The target was prophage P1 protein 9 from Lactiplantibacillus, a phage transcription regulator of the Cro/CI family: MRHWLKEWRDINGLTQKKAAEFLDMPETTLASYEQGHRTPSVGRAKKMAVRMNDISKKKRVKWTYFFEDKVHNTSK

The starting binder was a nanobody, numbered here sequentially along its chain: DVQLQASGGGSVQAGGSLRLSCVASQNVSTFYTVGWYRQVPGSQRERVALIGGSAALYAGSVEGRFTISRDNAKNSIYLQMNNLKPEDSAVYYCRALSWNEYWGQGTQVTVSS

Modelled complex:
Amino acid sequence: MRHWLKEWRDINGLTQKKAAEFLDMPETTLASYEQGHRTPSVGRAKKMAVRMNDISKKKRVKWTYFFEDKVHNTSK
Amino acid sequence: DVQLQASGGGSVQAGGSLRLSCVASQNVSTFYTVGWYRQVPGSQRERVALIGGSAALYAGSVEGRFTISRDNAKNSIYLQMNNLKPEDSAVYYCRALSWNEYWGQGTQVTVSS
């Protein structure tokens, strides 16, 4: 459940398929990262952050976001 | 180090076409993103088109008129510019991004009404 990742692609007008193509990975791999079922390696996370930040219109993406326990949010 | 050589600019009438080319001194497949930016004097440089992985992304103002492509065998990045408008007049720069950022020297595009 990496909501920040789906938010990033939504803000930039990307479908999951287009975002996966942009990030140079299979759509199923990006889906697994969004759902929190898989975590990229540190090296892959850093490369992903560089690409994501090249088009980000809003907040910058930090590669460390993939390794933070932010999946569980309060329902507040 | 990486060098980018941009060419293909010139003067055309509105509605015309130009093709920009950018030749890199190394394999373009090694970059995370490659693209074209443009700058009008007095403004910040703006993104026109970008390739990341297998995806091409465009500024809304050029979508449907411009096509970015990459030819890895020729270490080249292209921008096909169709149905040109006076507001497309700018210096166009190719750019490649990895851990480091590399820019071409720019090529002038001038579109007359």
């Amino acid at each position: 459940m990496r909501h920040w990742l789906k938010e990033w692609r939504d803000i930039n007008g990307l479908t999951q398929k287009k975002a996966a193509e942009f990030l140079d990975m299979p759509e199923t791999t990006l889906a697994s990262y969004e759902q929190g079922h898989r975590t990229p390696s540190v090296g892959r996370a850093k490369k992903m952050a560089v690409r994501m930040n090249d088009i980000s219109k809003k907040k910058r993406v930090k590669w460390t976001y993939f390794f933070e326990d932010k999946v569980h949010n309060t329902s507040k | 180090d990486v060098q980018l050589q941009a060419s293909g600019g010139g003067s055309v009438q509105a509605g015309g076409s130009l093709r920009l080319s950018c030749v890199a001194s190394q394999n373009v497949s090694t970059f995370y993103t490659v693209g074209w930016y443009r700058q009008v004097p007095g403004s910040q440089r703006e993104r026109v088109a970008l390739i990341g992985g297998s995806a091409a992304l465009y500024a809304g103002s050029v979508e449907g008129r411009f096509t970015i492509s990459r030819d890895n065998a020729k270490n080249s990045i292209y921008l096909q510019m169709n149905n040109l408008k006076p507001e497309d007049s700018a210096v166009y720069y190719c750019r490649a991004l990895s851990w480091n950022e590399y820019w071409g020297q720019g090529t002038q595009v001038t579109v007359s009404s």

The site comprised the target's helical residues Lys18, Glu21, Phe22, Lys47, Val50, Arg51, Asp54 and Ile55, with Leu14 and Asp24 in loops. The binder's CDR2 lay against target Lys18, Glu21 and Phe22, while CDR1 and CDR3 covered the stretch around Val50. Binder Thr33, Arg47 and Arg95 converged on target Asp54 with polar contacts. Nothing was tested at the bench: all structures and effects on binding were computed.

The first step, p.Ala56Thr in CDR2, was expected to reduce affinity. Alanine had only grazed target Lys18, whereas threonine formed a hydrogen bond to it through its backbone. The added bond did not explain the decline, and the starting design remained the running best.

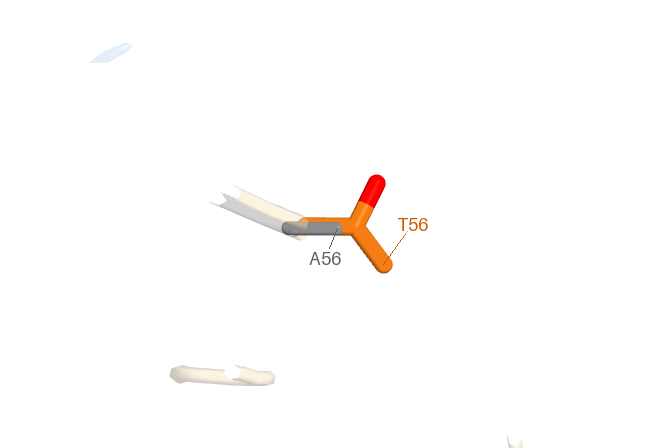
The p.Ala56Thr mutation, with no target residue near enough to draw; close-ups show old side chains in gray, new ones in orange and target residues in blue. Dashes in these pictures mark polar contacts in a single prediction; only those that persist from model to model count as bonds in the text.

Next came p.Ala55Tyr + p.Ala56Asp + p.Leu57Phe, expected to reduce affinity sharply. Binder Ala55 had nestled against target Lys18, Glu21 and Phe22, and binder Leu57 against Lys18, Phe22 and Ile55. The variant could not be docked reliably. Crowding by tyrosine or repulsion between aspartate and target Glu21 was conceivable, but neither was tested separately.

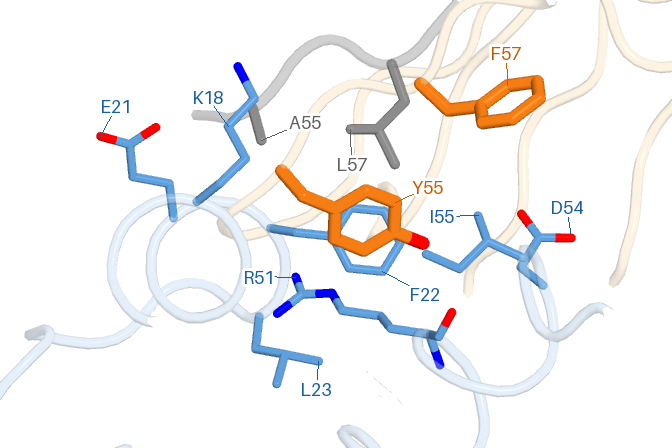
Mutations p.Ala55Tyr and p.Leu57Phe laid onto the earlier pose, near target Lys18, Glu21, Phe22 and Ile55.

With p.Gly52Trp, a large reduction in affinity was expected. This CDR2 glycine had skimmed target Glu21 and Phe22, and the tryptophan variant had no dependable binding orientation. A close approach with room for little beyond the backbone might have accounted for this.

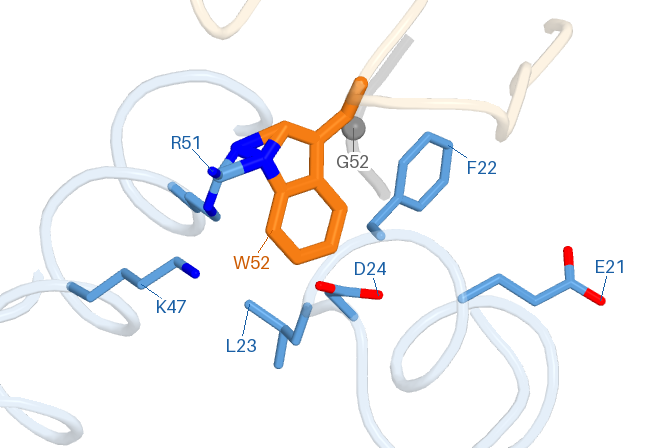
The p.Gly52Trp mutation beside target Glu21, Phe22, Leu23 and Asp24.

The combination p.Tyr32Asn + p.Gly52Asn + p.Gly53Leu was expected to reduce affinity. In CDR1, Tyr32 had lain across target Lys47, Val50 and Arg51; asparagine only brushed Val50 and Asp54. Binder Asn52 touched target Phe22 and hydrogen-bonded to its backbone, but Leu53 lost the backbone bond that glycine had made there. The binder shifted, gaining contacts with target Asp24, Asp54 and Ile55 while losing others, including the bond from its Ser54 to target Glu21. The new arrangement apparently did not repay the losses.

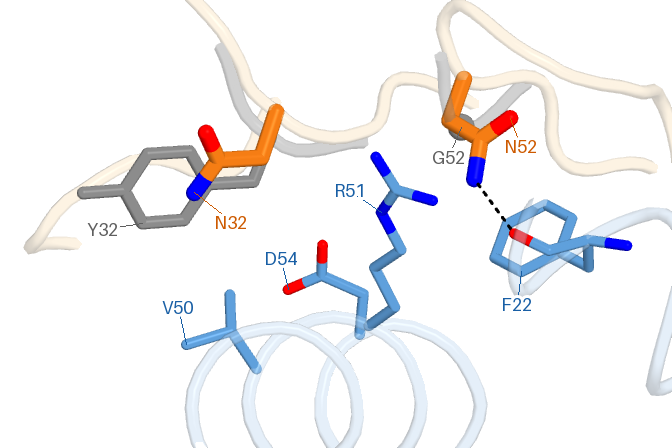
Mutations p.Tyr32Asn and p.Gly52Asn, with the old binder laid onto the new pose, near target Phe22, Val50, Arg51 and Asp54.

In CDR3, p.Trp99Leu was expected to enhance affinity, and the variant became the running best. Tryptophan had rested on target Lys46, Lys47 and Val50, while leucine made no lasting contact. The contacts thus offered no explanation, although a smaller side chain might have let the rest of the binder settle more easily.

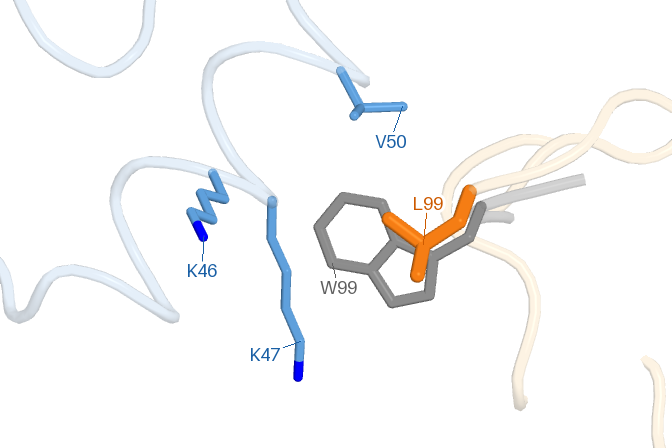
The p.Trp99Leu mutation beside target Lys46, Lys47 and Val50.

Affinity was expected to be enhanced by p.Leu50Phe + p.Ala56Thr + p.Leu57Phe, and all three CDR2 mutations were carried forward. Binder position 50 exchanged contacts with target Phe22 and Asp54 for one with Ile55, and Thr56 bonded through its backbone to target Lys18. Where Leu57 had been touching target Phe22 and Ile55, phenylalanine also reached Leu14 and Lys18. Binder Arg47, in the framework, left target Ile55 and gained a salt bridge to Asp54, while binder Thr33 lost some packing but kept its hydrogen bond.

Aromatic rings plausibly suited this patch of nonpolar side chains and lysine methylenes. No single mutation could be credited, however, and threonine at 56 had been unfavorable on its own.

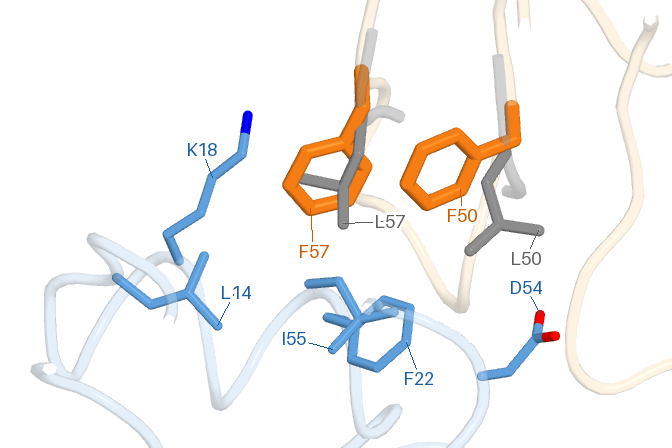
Mutations p.Leu57Phe and p.Leu50Phe among target Leu14, Lys18, Phe22, Asp54 and Ile55.

The following step, p.Tyr32Ser + p.Thr33Leu + p.Leu97Phe, was expected to reduce affinity greatly. It removed the binder's ring from target Lys47, Val50 and Arg51, took away a hydroxyl bonded to target Asp54, and enlarged the CDR3 leucine beside that aspartate. No credible complex emerged, and any of these changes could have contributed.

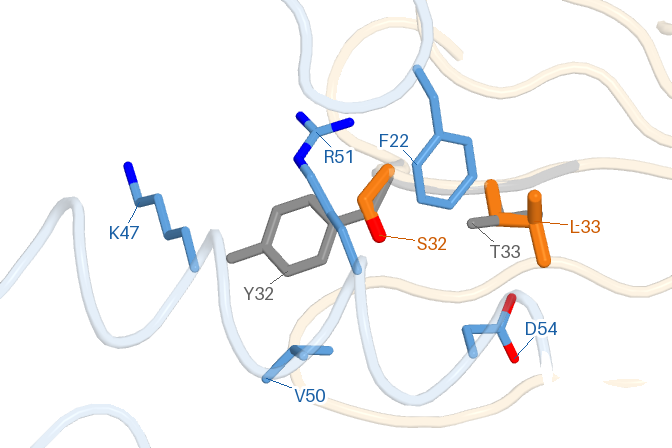
Mutations p.Tyr32Ser and p.Thr33Leu laid onto the earlier pose, near target Lys47, Val50, Arg51 and Asp54.

On its own, p.Thr33Ala was expected to reduce affinity markedly. Threonine had hydrogen-bonded to target Asp54, and with alanine the binder's placement became uncertain. Since a smaller residue was unlikely to clash, the result suggested that the carboxylate needed its polar partner.

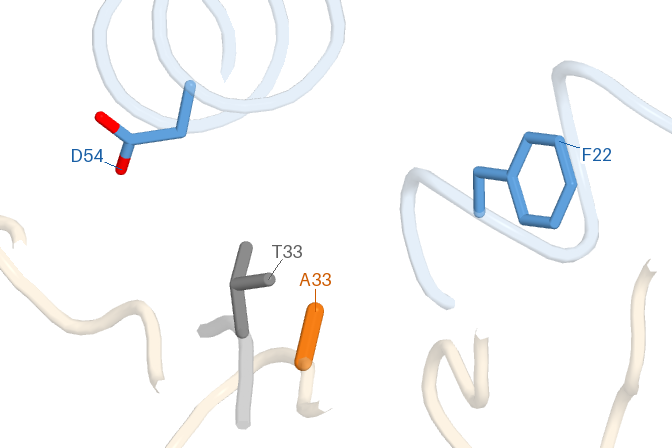
The p.Thr33Ala mutation beside target Phe22 and Asp54.

For p.Gly53Val, the expectation was a steep reduction in affinity. In the running best, this CDR2 glycine lightly touched target Glu21, Phe22, Asp24 and Arg51. Valine left the pose unresolved, perhaps because its branched side chain crowded the gap or restricted the turn of the loop.

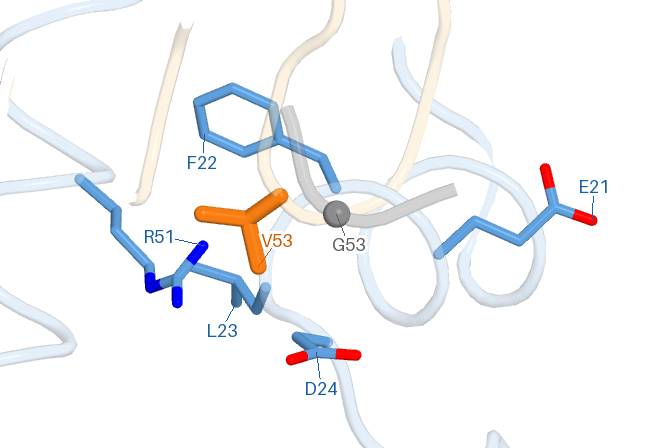
The p.Gly53Val mutation laid onto the earlier pose, near target Glu21, Phe22, Asp24 and Arg51.

Together, p.Thr33His + p.Phe57Val + p.Arg95Ala were expected to reduce affinity severely. Binder Thr33 had given target Asp54 a hydrogen bond, and Arg95 in CDR3 had given it a salt bridge; binder Phe57 had covered the patch around target Phe22. With both polar and nonpolar anchors altered, no trustworthy pose was found, and the separate costs remained unknown.

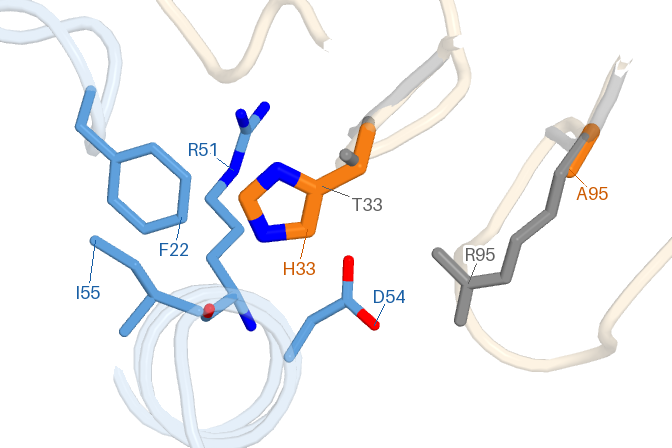
Mutations p.Thr33His and p.Arg95Ala laid onto the earlier pose, near target Phe22, Arg51, Asp54 and Ile55.

A large reduction in affinity was expected from p.Phe50Tyr + p.Gly53His + p.Leu99Gly. Binder Phe50 had leaned on target Ile55, Gly53 had sat close to target Phe22, and Leu99 had only grazed target Val50. The variant lacked a well-defined orientation. Histidine at 53 was a reasonable suspect after the valine result, though a hydroxyl beside nonpolar Ile55 might also have been costly.

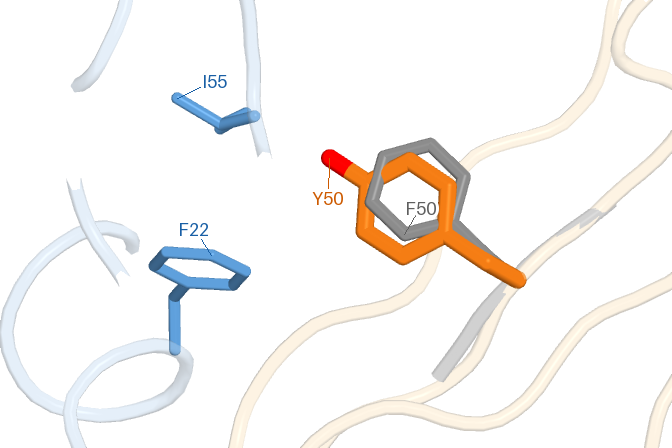
The p.Phe50Tyr mutation laid onto the earlier pose, beside target Phe22 and Ile55.

The mutation p.Gly53Asp was expected to reduce affinity substantially. It introduced a carboxylate where glycine had approached target Glu21 and Asp24, and the complex could no longer be modelled with confidence. Repulsion was possible, but uncharged valine had also fared badly, so limited space or backbone freedom was the more general inference.

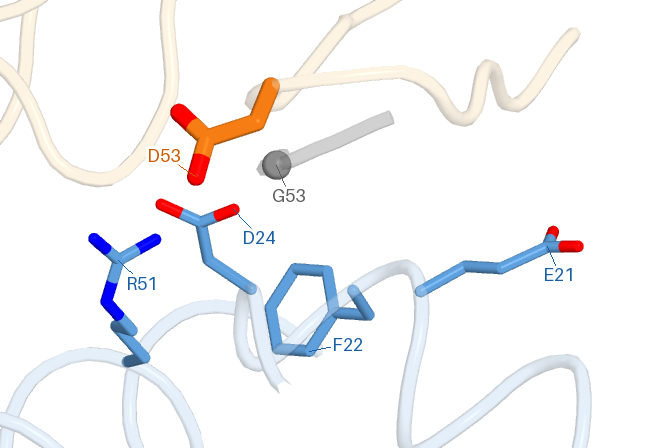
The p.Gly53Asp mutation laid onto the earlier pose, near target Glu21, Phe22, Asp24 and Arg51.

Removing a hydroxyl through p.Tyr32Phe was expected to reduce affinity. Like tyrosine, phenylalanine lay against target Lys47, Val50 and Arg51 and bonded to Arg51 through its backbone. The unchanged contacts left the difference unexplained, although a polar tip might have suited these charged surroundings better.

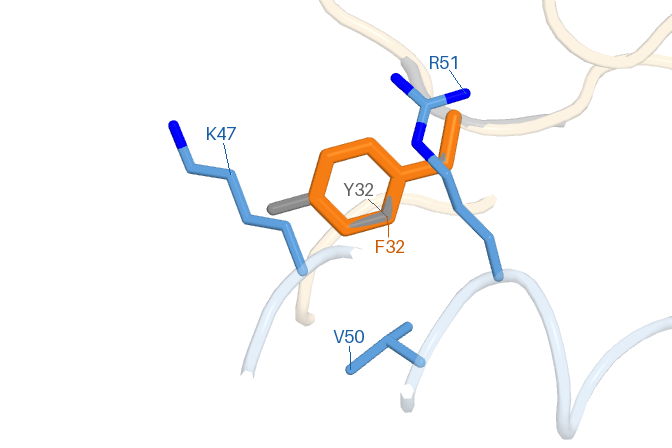
The p.Tyr32Phe mutation against target Lys47, Val50 and Arg51.

With p.Thr33Val, affinity was expected to be greatly reduced. Valine closely matches threonine in shape, but has a methyl in place of the hydroxyl that had bonded to target Asp54. The variant gave no reliable pose. Taken with alanine, it pointed to the hydrogen bond, more than bulk, as the requirement at this position.

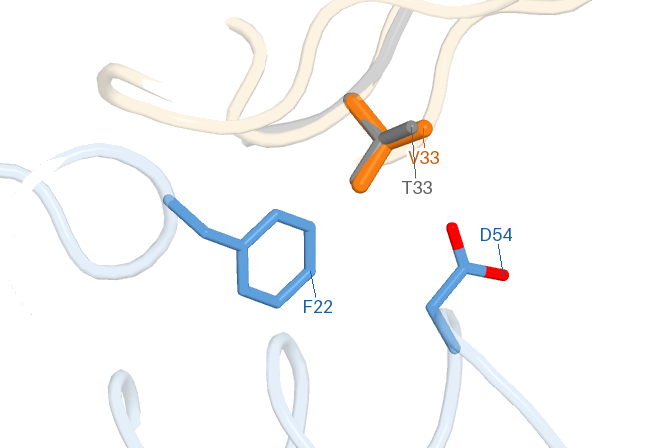
The p.Thr33Val mutation laid onto the earlier pose, beside target Phe22 and Asp54.

The set p.Ser54Lys + p.Phe57Tyr + p.Arg95His was expected to reduce affinity heavily. Binder Ser54 had bonded to target Glu21, backbone to backbone, and Phe57 had touched target Leu14, Lys18, Phe22 and Ile55. Histidine, shorter than arginine and mostly neutral, was unlikely to preserve the salt bridge to target Asp54. The docking was too uncertain to tell which change mattered.

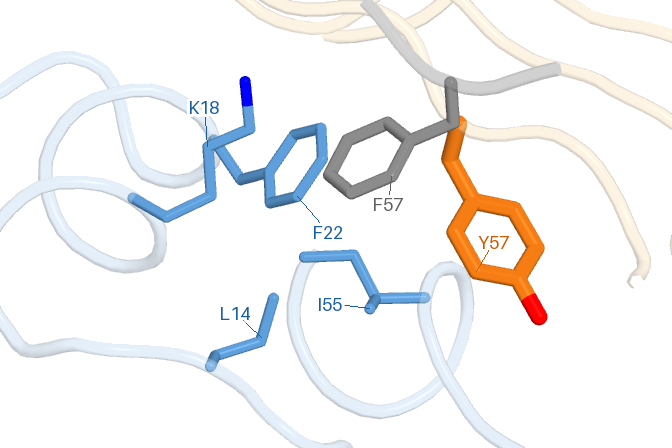
The p.Phe57Tyr mutation near target Leu14, Lys18, Phe22 and Ile55.

For p.Ser54Asp in CDR2, a pronounced reduction in affinity was expected. The backbone bond to target Glu21 survived, and binder Leu97 gained a contact with target Val50, so no lost contact accounted for the outcome. Placing an acid next to the target's glutamate might have imposed an electrostatic penalty.

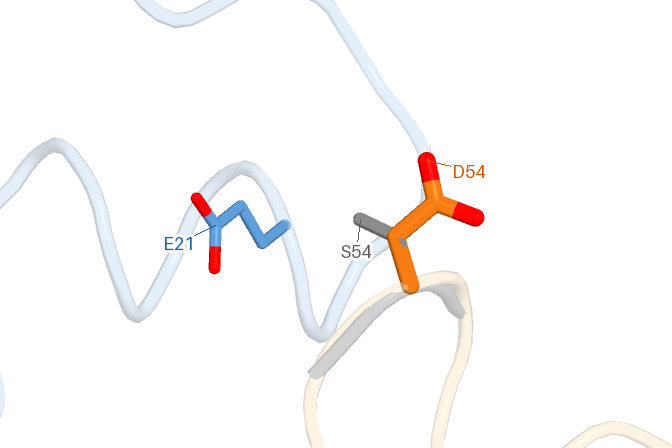
The p.Ser54Asp mutation beside target Glu21.

Tried alone, p.Gly52Asn was expected to reduce affinity strongly. Glycine's light contact with target Glu21 and Phe22 gave way to an ill-defined complex. Asparagine had earlier bonded to the backbone of Phe22, but in a shifted pose with other mutations. Both observations, like the tryptophan result, were consistent with the original pose having little room here.

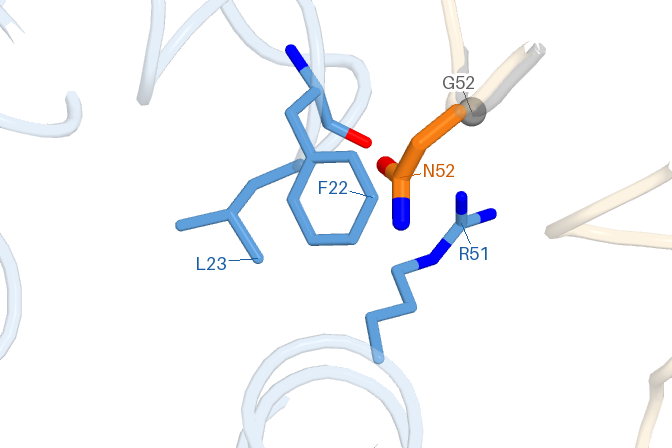
The p.Gly52Asn mutation laid onto the earlier pose, near target Phe22, Leu23 and Arg51.

In CDR1, p.Val34Ile was expected to enhance affinity and joined the running best. Neither residue made steady contact with the target, and the only change at the interface was that binder Phe57 lost touch with target Ile55. The contacts did not explain the gain; the extra carbon might have improved the nanobody's internal packing next to Thr33.

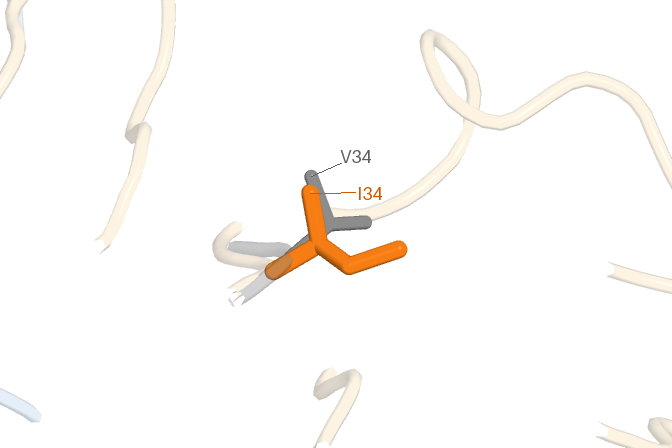
The p.Val34Ile mutation, with no target residue near enough to draw.

The combination p.Gly53Leu + p.Ser54Thr + p.Thr56His was expected to reduce affinity drastically. It enlarged the CDR2 glycine near target Phe22 and both residues whose backbones had bonded to target Glu21 and Lys18. No convincing pose remained. The cause was not isolated, but the result agreed with the other replacements of Gly53.

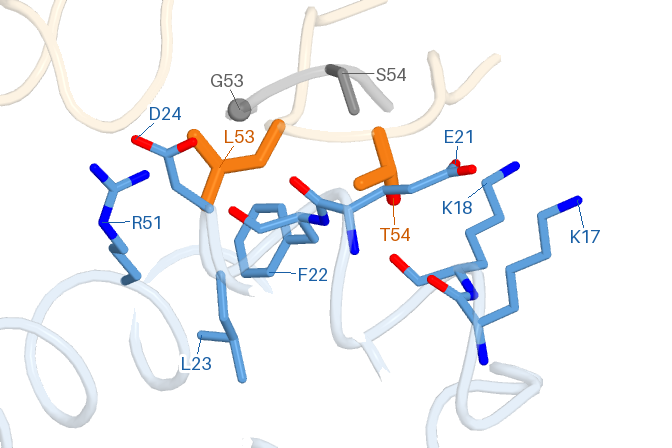
Mutations p.Gly53Leu and p.Ser54Thr laid onto the earlier pose, near target Lys18, Glu21, Phe22 and Asp24.

The best design overall carried p.Val34Ile + p.Leu50Phe + p.Ala56Thr + p.Leu57Phe + p.Trp99Leu. Its interface was modelled with confidence, and its predicted affinity was far above that of the starting nanobody: DVQLQASGGGSVQAGGSLRLSCVASQNVSTFYTIGWYRQVPGSQRERVAFIGGSATFYAGSVEGRFTISRDNAKNSIYLQMNNLKPEDSAVYYCRALSLNEYWGQGTQVTVSS

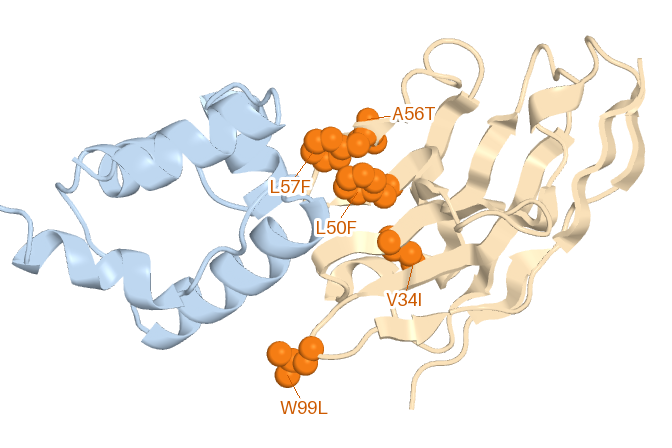
The final complex, with the target in pale blue, the binder in pale orange and the side chains that differ from the start as orange spheres.

For this target, the predictions favored surrounding its Asp54 with hydrogen-bond donors and positive charge. The binder's Thr33 hydroxyl had the firmest support, while Arg47 and Arg95 supplied salt bridges and Leu97 lay alongside. Across target Lys47, Val50 and Arg51, tyrosine at binder position 32 was preferred even to phenylalanine.

Toward the target's Leu14, Lys18, Phe22 and Ile55, they favored nonpolar side chains, with phenylalanine at binder positions 50 and 57, although these were only shown to help together with Thr56. The middle of CDR2 fared best when compact: glycines at 52 and 53, serine and alanine at 54 and 55, and backbone bonds to target Glu21 and Lys18. With little or no target contact, leucine was preferred to tryptophan at binder position 99, and isoleucine to valine at 34. The changes to avoid, by these predictions, were adding a side chain at either glycine, removing the hydroxyl of Thr33 or Tyr32, and placing an acid opposite the target's Glu21.